Substitutions in a nanobody directed at a STAS domain protein

The target is a STAS domain-containing protein from Nocardiaceae, possibly one domain of the full protein. The site is a largely helical surface where charged side chains sit among hydrophobic patches.

Target sequence: MNNELADPATAAIAKGDVVFIGSSAALEDARTLAGALGHRRADTVDSSIDCAVVDDDVLDGICTATQAALLVQVRALDVPVLTVHDARTRFRIAAGVLSPT

Starting nanobody: QVQLVESGGGMVQPGGSLRLSCAASGFTFSYYPMSWVRRAPGKGPEWVSTITSYRGLTYYADSVKGRFTISRDNAKNTLYLQMNSLKPEDTALYYCAREGDDYYSPYGFGYWGQGTQVTVSS

Predicted complex (target, then binder):
Amino acid sequence: MNNELADPATAAIAKGDVVFIGSSAALEDARTLAGALGHRRADTVDSSIDCAVVDDDVLDGICTATQAALLVQVRALDVPVLTVHDARTRFRIAAGVLSPT
Amino acid sequence: QVQLVESGGGMVQPGGSLRLSCAASGFTFSYYPMSWVRRAPGKGPEWVSTITSYRGLTYYADSVKGRFTISRDNAKNTLYLQMNSLKPEDTALYYCAREGDDYYSPYGFGYWGQGTQVTVSS
């Protein structure tokens, strides 16, 4: 059994549980990408999440009461809040998939 | 169309410093995270650093943490990499990179510049 920490590339940005806040198609695509790259989805906000991915509209306050409450909970934790674009890049870096073609 | 143009590379001695710049055009720069990636001779690409679009959070590869500083100026559409305490192993072609338009692809950055060469040798 290997109990060692993640390799150096993984240690720079670790895979972990991700919460998604929003309803846009772009957010749904980001959720699918995260799963394909090995990130686990979190349905609730607690201290174990790695980051939150939030629609631009939700960040601007154009959102449901549930979405606003989730964002407040995430902001009370010391975890990254990412846009869809920020998250897509973070997921790829954590997975070690780079291709300068 | 997306264009990324790196500059500021050169030759320096170990322990020296350089500041790389990347001029971006053809997209709304402030909406995108931006990254530096490097390619040493005979090796594949190595991620160096990323700065997010929201609140400018910064991430670094362990090999450069504490020595390199990524920053951006959204008013000038410019990304920067301040490189201090340079080592021979930092010798590489340095690229400014942005995510591609293929949202489902698990691979890579889709847009790169031509790169700027950094050579650290005594």

Numbering is sequential along each chain, with no antibody scheme. Every structure and binding effect described here is computed, not measured.

At the start, the binder's CDR1 rests against target His85, its CDR2 gathers around target Asp86, and its CDR3 runs past target Arg88 and Arg92 to Leu98. This nanobody is the first running best, and substitutions carry forward only when their design replaces the running best.

The P33S, T52S, Y54R and Y107G design, set against the running best, is predicted to be a far weaker binder. It gives up Pro33, which lies against target His85, Asp86 and Thr89, and Tyr54, which covers target Leu59, Val81 and Thr83 and hydrogen-bonds to Arg75. No reliable pose emerges, so we cannot apportion the loss.

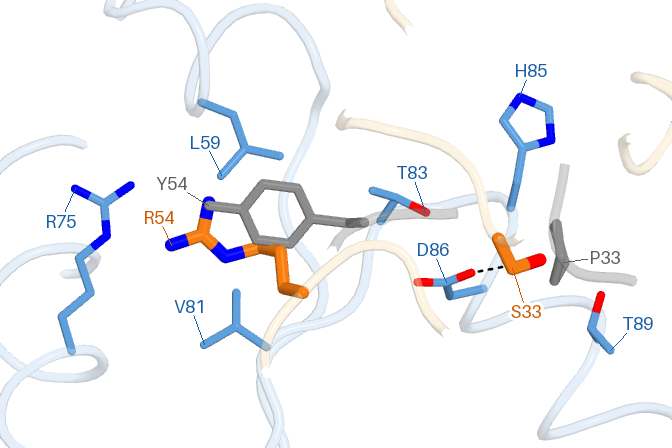
Y54R and P33S near target Leu59, Arg75, His85 and Asp86, with old side chains gray, new ones orange and target residues blue. Here and below, any dashes link polar atoms that lie close in one sampled model; the description keeps to bonds found in a majority of the models.

Following Y54R and G108L, predicted binding is reduced. Arg54 trades the tyrosine's contacts for salt bridges to target Asp56 and Asp60, while Leu108 meets target Arg92, Ile93 and Leu98. The pose shifts, and binder Thr50 and Trp112 lose their packing on target Ile93 and Pro100. The new contacts apparently do not repay those lost.

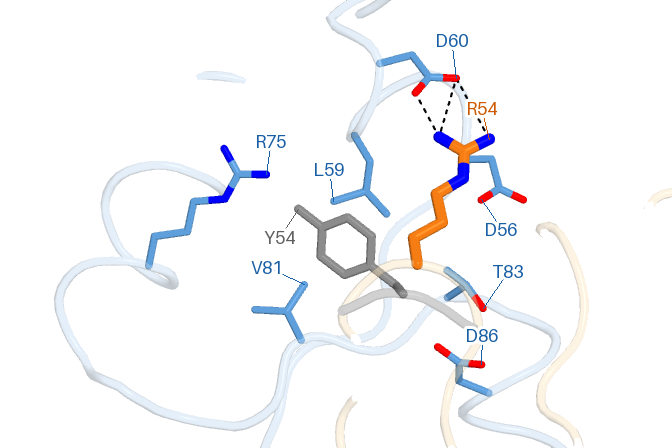
Y54R among target Asp56, Leu59, Asp60 and Arg75.

The computed effect of Y54R with G108F on affinity is detrimental. Arg54 makes the same salt bridges and retains contact with target Leu59 and Thr83. In a shifted pose, Phe108 gains packing but lacks the glycine's backbone bond to target Val97. The shared Y54R is a plausible culprit, since it replaces a hydrogen-bond partner of target Arg75 with a like charge.

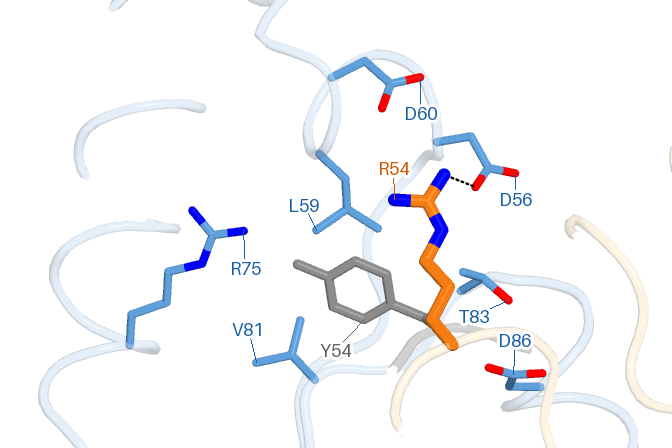
Y54R with target Asp56, Leu59, Asp60 and Thr83.

The binder with Y32S and Y103F is expected to bind about as avidly as the running best. Ser32 loses the tyrosine's contact with target His85. Phe103 spreads over target Asp29, Ala30, Leu33, Val84 and Arg88, and its backbone bond moves from target Arg88 to Arg92. Gain and loss may cancel, and neither substitution is kept.

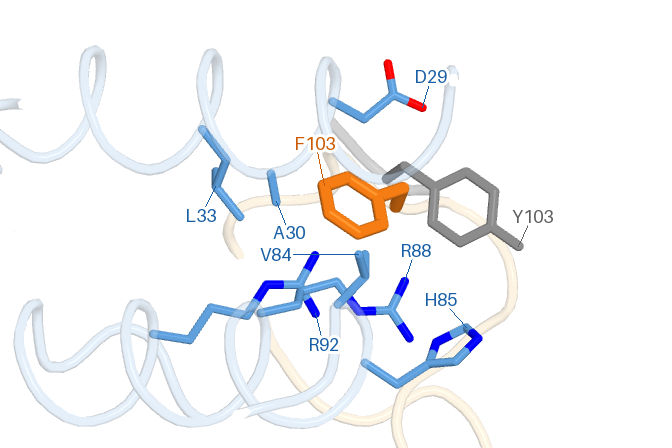
Y103F beside target Asp29, Leu33, Val84 and Arg88.

For Y31T, Y32T, P33H and Y103Q, the prediction is strongly unfavorable. Binder Tyr32 and Pro33 both lean on target His85, and Tyr103 on target Arg88. Polar replacements could undo that fit, though there is no dependable pose to check.

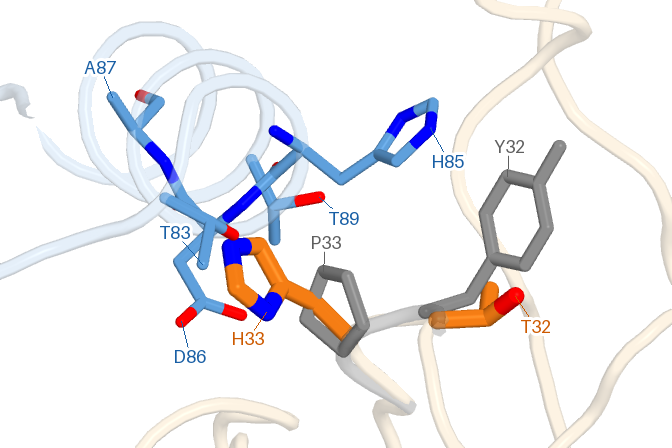
P33H and Y32T laid onto the earlier pose, near target His85, Asp86 and Thr89.

Set against the running best, the P33A, T52S, R55S and Y107S design is a much weaker binder in the model. Removing Arg55 should relieve repulsion from target Arg75, but Pro33 and Thr52, both touching target Asp86, are trimmed too. Lost packing may dominate, although the new placement is uncertain.

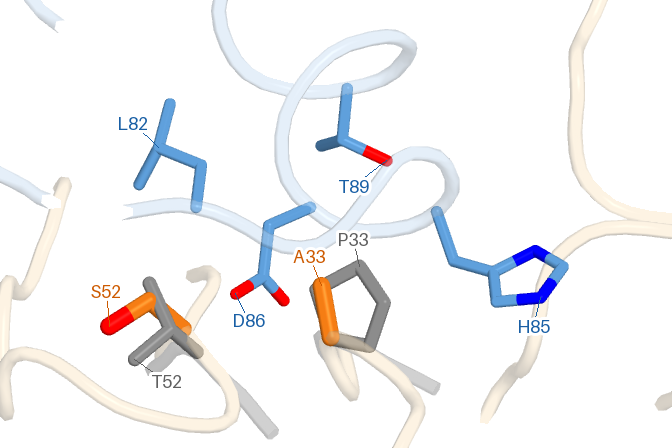
P33A and T52S by target Leu82, His85, Asp86 and Thr89.

After Y104G and Y107E, predicted binding is essentially unaltered. Gly104 gives up contact with target Thr32, while Glu107 makes a backbone hydrogen bond to target Arg92, which the tyrosine only grazes. Neither ring seems essential here, and the running best stands.

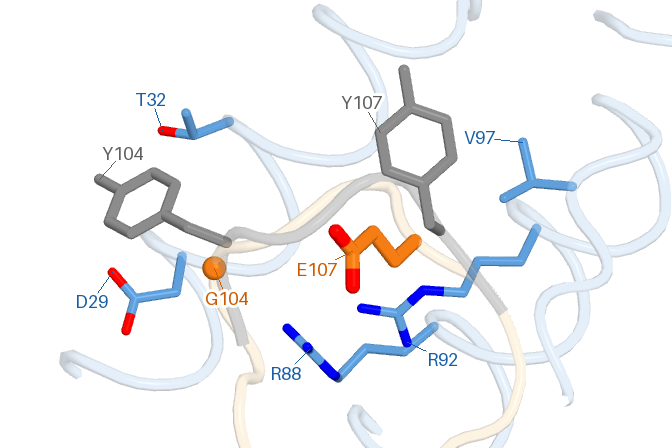
Y107E and Y104G with target Thr32, Arg92 and Val97.

The expected effect of Y31F, S53V, Y59L and S105D on affinity is detrimental. Binder Ser53 hydrogen-bonds to target Asp86, and binder Tyr59 to target Arg90. Valine and leucine lack the hydroxyls for this, a reasonable explanation that the uncertain pose cannot confirm.

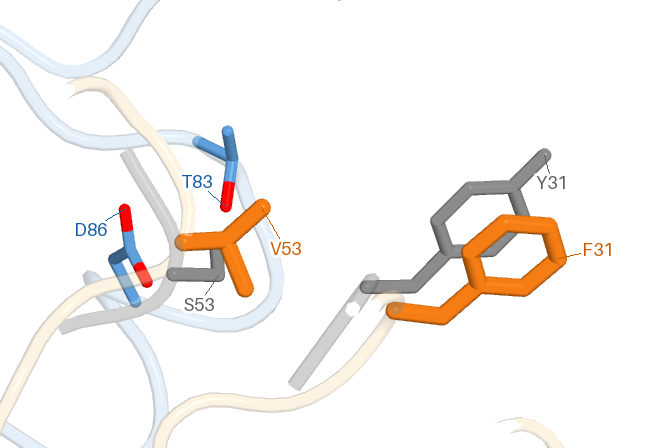
S53V and Y31F near target Thr83 and Asp86.

With P33L and Y54V, the nanobody is predicted to bind far less avidly than the running best. It has no well-defined placement. Leucine may crowd the proline's seat against target His85, Asp86 and Thr89, and valine cannot supply the tyrosine's bond to target Arg75, so hydrophobicity alone seems insufficient.

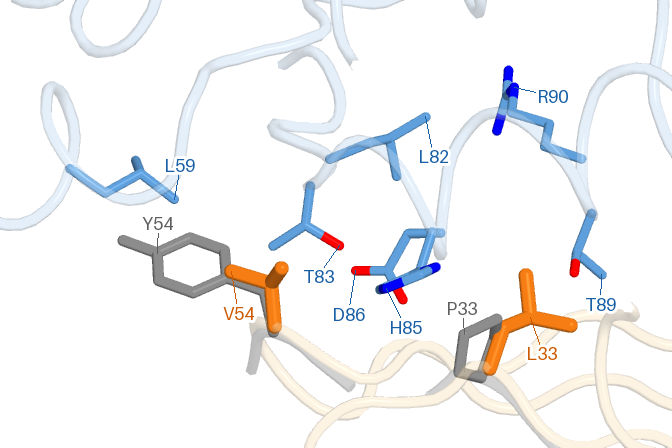
Y54V and P33L laid onto the earlier pose, beside target Leu59, His85 and Asp86.

For S53N with G108Y, the computed call is strongly unfavorable. Ser53 holds target Asp86 through both side chain and backbone, and Gly108 pairs with the backbone of target Val97. Larger residues could spoil either close approach, but the model settles on no clear arrangement.

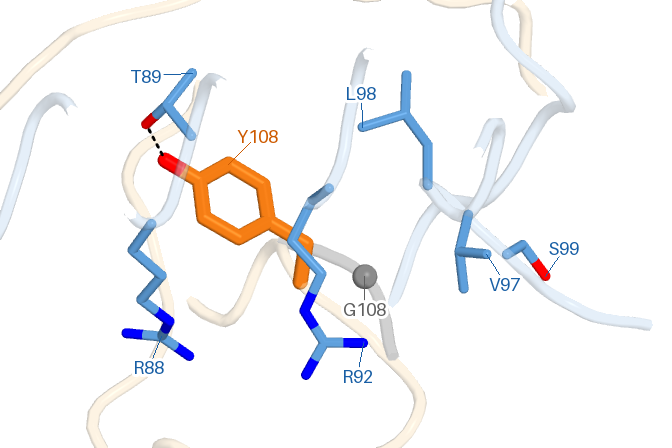
G108Y among target Arg88, Arg92, Val97 and Leu98.

The S35H and F109R design is predicted to be a far weaker binder than the running best. Ser35 only brushes target Thr89 and Ile93, while Phe109 sits on target Thr89 and Leu98. Added bulk and charge probably suit this largely nonpolar patch poorly, though no trustworthy pose results.

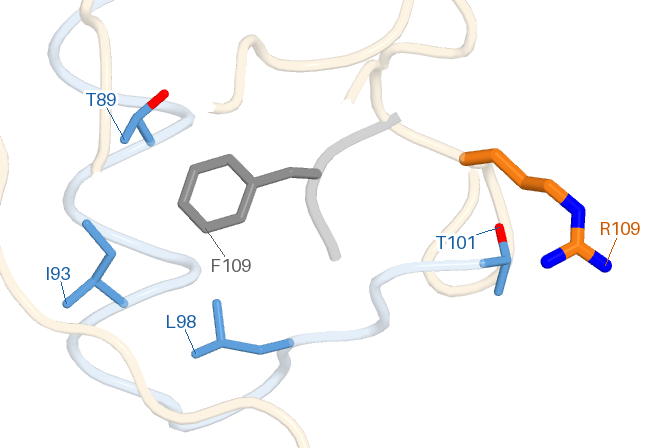
F109R laid onto the earlier pose, near target Thr89, Ile93 and Leu98.

Following R55Q and Y103L, predicted binding is enhanced, and this becomes the running best. Where Arg55 puts a positive charge near target Arg75, neutral Gln55 nestles against target Val81 and hydrogen-bonds to its backbone. Leu103 still touches target Arg88 but loses the backbone bond. Exchanging repulsion for a hydrogen bond is an appealing explanation, although neither substitution is tested alone.

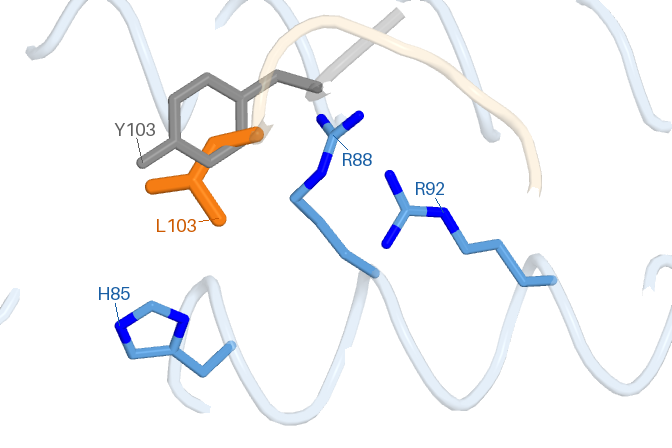
Y103L beside target His85, Arg88 and Arg92.

The modelled effect of P33L, Y54L, Y104D and F109M on affinity is severely detrimental. The Pro33 and Tyr54 side chains go again, Phe109's ring leaves target Leu98, and an acid replaces Tyr104 beside target Asp29. Lost fit and repulsion are both possible, and the pose is too uncertain to decide.

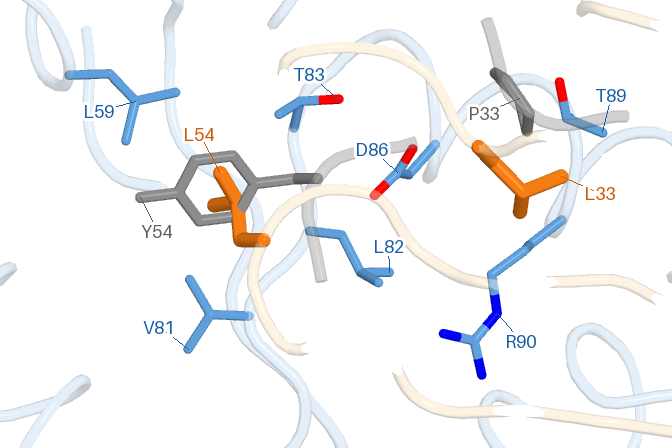
Y54L and P33L with target Leu59, Val81, Asp86 and Thr89.

The binder with P33A and L57P is expected to bind much less avidly than the running best. Alanine offers less surface to target His85, Asp86 and Thr89, while proline removes the leucine resting on target Pro80 and may distort CDR2. No convincing complex is available to test either idea.

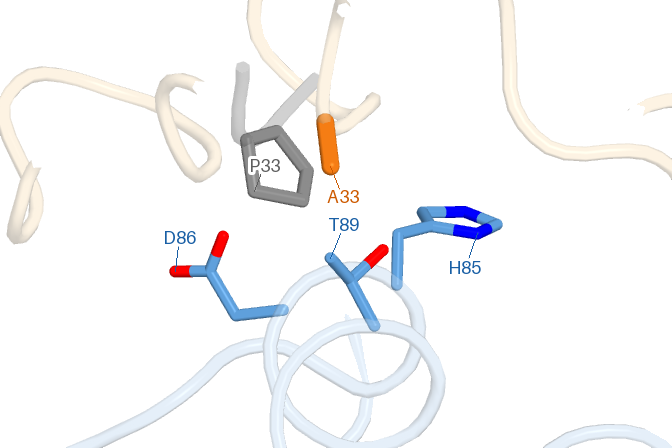
P33A against target His85, Asp86 and Thr89.

For Y31K, E99D, P106E and F109M, the prediction is favorable, and all four carry forward. The pose shifts. Whereas Glu99 bonds to target His85, the shorter Asp99 hydrogen-bonds to target Thr89 and forms a salt bridge with Arg92, and the backbone of binder Gly100 takes up target His85. Lys31 stays peripheral, Glu106 makes no steady contact, and Met109 touches target Leu98 more lightly than phenylalanine does. The reorganized polar network may explain the gain, but the credit belongs to the set.

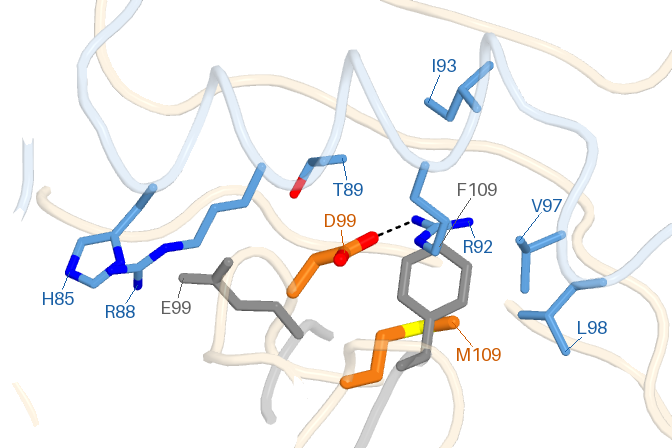
E99D and F109M among target His85, Thr89, Arg92 and Leu98.

The Y54R and Y107G design, set against this running best, is computed to be a far weaker binder. Arg54 again reaches target Asp56 and Asp60, at the cost of bonds to target Arg75 and Asp86. Gly107 keeps a backbone bond to target Arg92 but loses the packing that Tyr107 now makes on target Leu98. Salt bridges again seem a poor exchange for aromatic contacts.

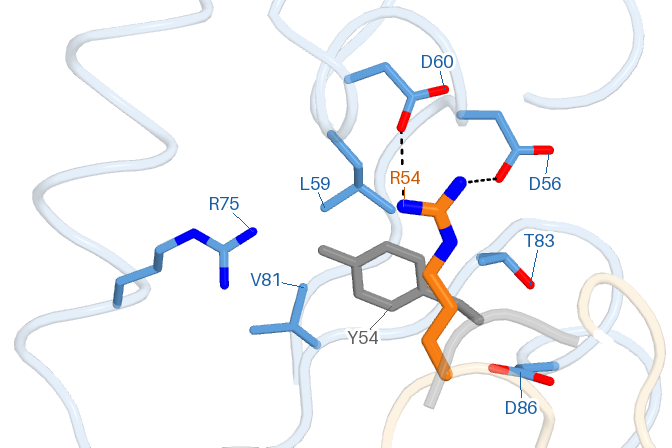
Y54R near target Asp56, Asp60, Arg75 and Asp86.

After T50A and D102S, predicted binding is enhanced, giving a new running best. Ala50 only skims target Thr89 and Ile93, against which threonine packs, and binder position 102 remains marginal to target Arg88. The contacts do not explain this gain.

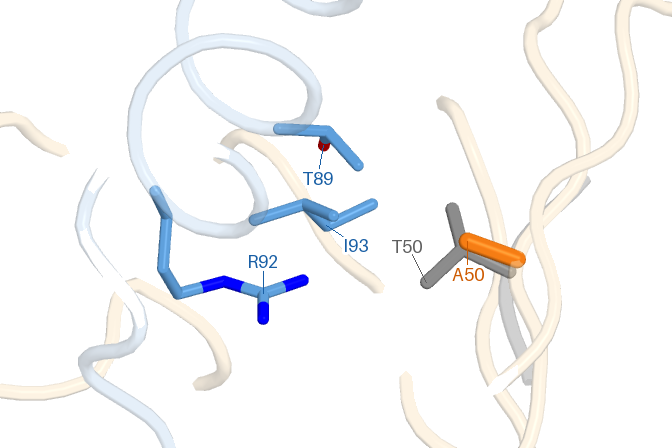
T50A beside target Thr89, Arg92 and Ile93.

The predicted effect of K31E with Y32T on affinity is strongly detrimental. Glu31 gains a backbone bond to target His85, but Thr32 loses the ring's contact there. The pose shifts, and binder Gly100 loses its backbone bonds to target His85, Arg88 and Thr89. Since the earlier design containing Y32S is neutral, Tyr32 may matter more in this arrangement, or the new acid may be repelled by nearby target Asp56.

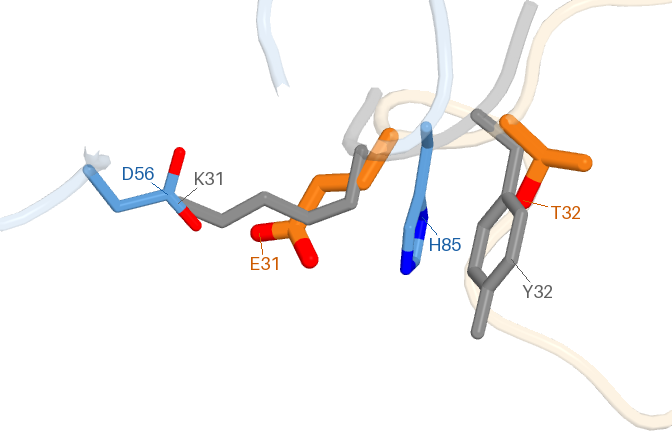
K31E and Y32T near target Asp56 and His85.

The best design overall carries Y31K, T50A, R55Q, E99D, D102S, Y103L, P106E and F109M, and is predicted to bind far better than the start, with a confidently modelled interface.

Final sequence: QVQLVESGGGMVQPGGSLRLSCAASGFTFSKYPMSWVRRAPGKGPEWVSAITSYQGLTYYADSVKGRFTISRDNAKNTLYLQMNSLKPEDTALYYCARDGDSLYSEYGMGYWGQGTQVTVSS

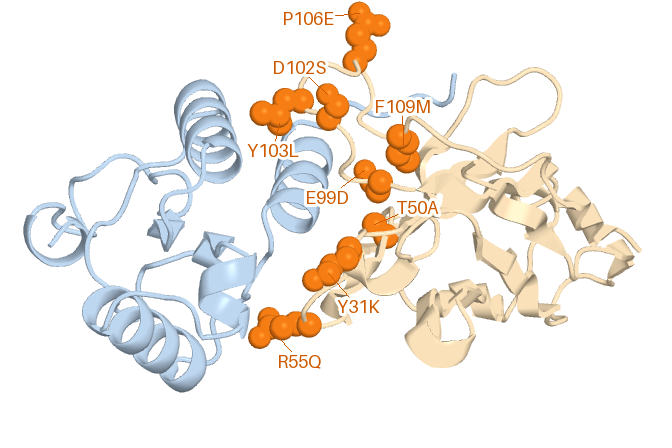
The final complex, with the target pale blue, the binder pale orange and side chains that differ from the start as orange spheres.

The predictions favor a binder that grips the target helix from His85 to Ile93. On the binder, that means compact Pro33 beside aromatic Tyr32, small hydroxyl-bearing Thr52 and Ser53 at target Asp86, and Tyr54 combining packing with a hydrogen bond to target Arg75. They favor neutral, polar Gln55 at target Val81, a short acid at binder position 99 facing target Thr89 and Arg92, and the binder's Gly100 backbone close to the helix. Binder Trp47, Tyr59 and Met109 cover the hydrophobic patch at target Ile93 and Leu98, binder Leu103 meets target Leu33, and small residues suffice at binder positions 50 and 102.

They disfavor replacing binder Pro33, Ser53 or Tyr54, placing positive charge near target Arg75 or at binder position 109, and enlarging binder Gly108. Every substitution here comes with others, so these preferences are inferences, firmest for Pro33 and Tyr54, where varied replacements consistently accompany weaker predicted binding.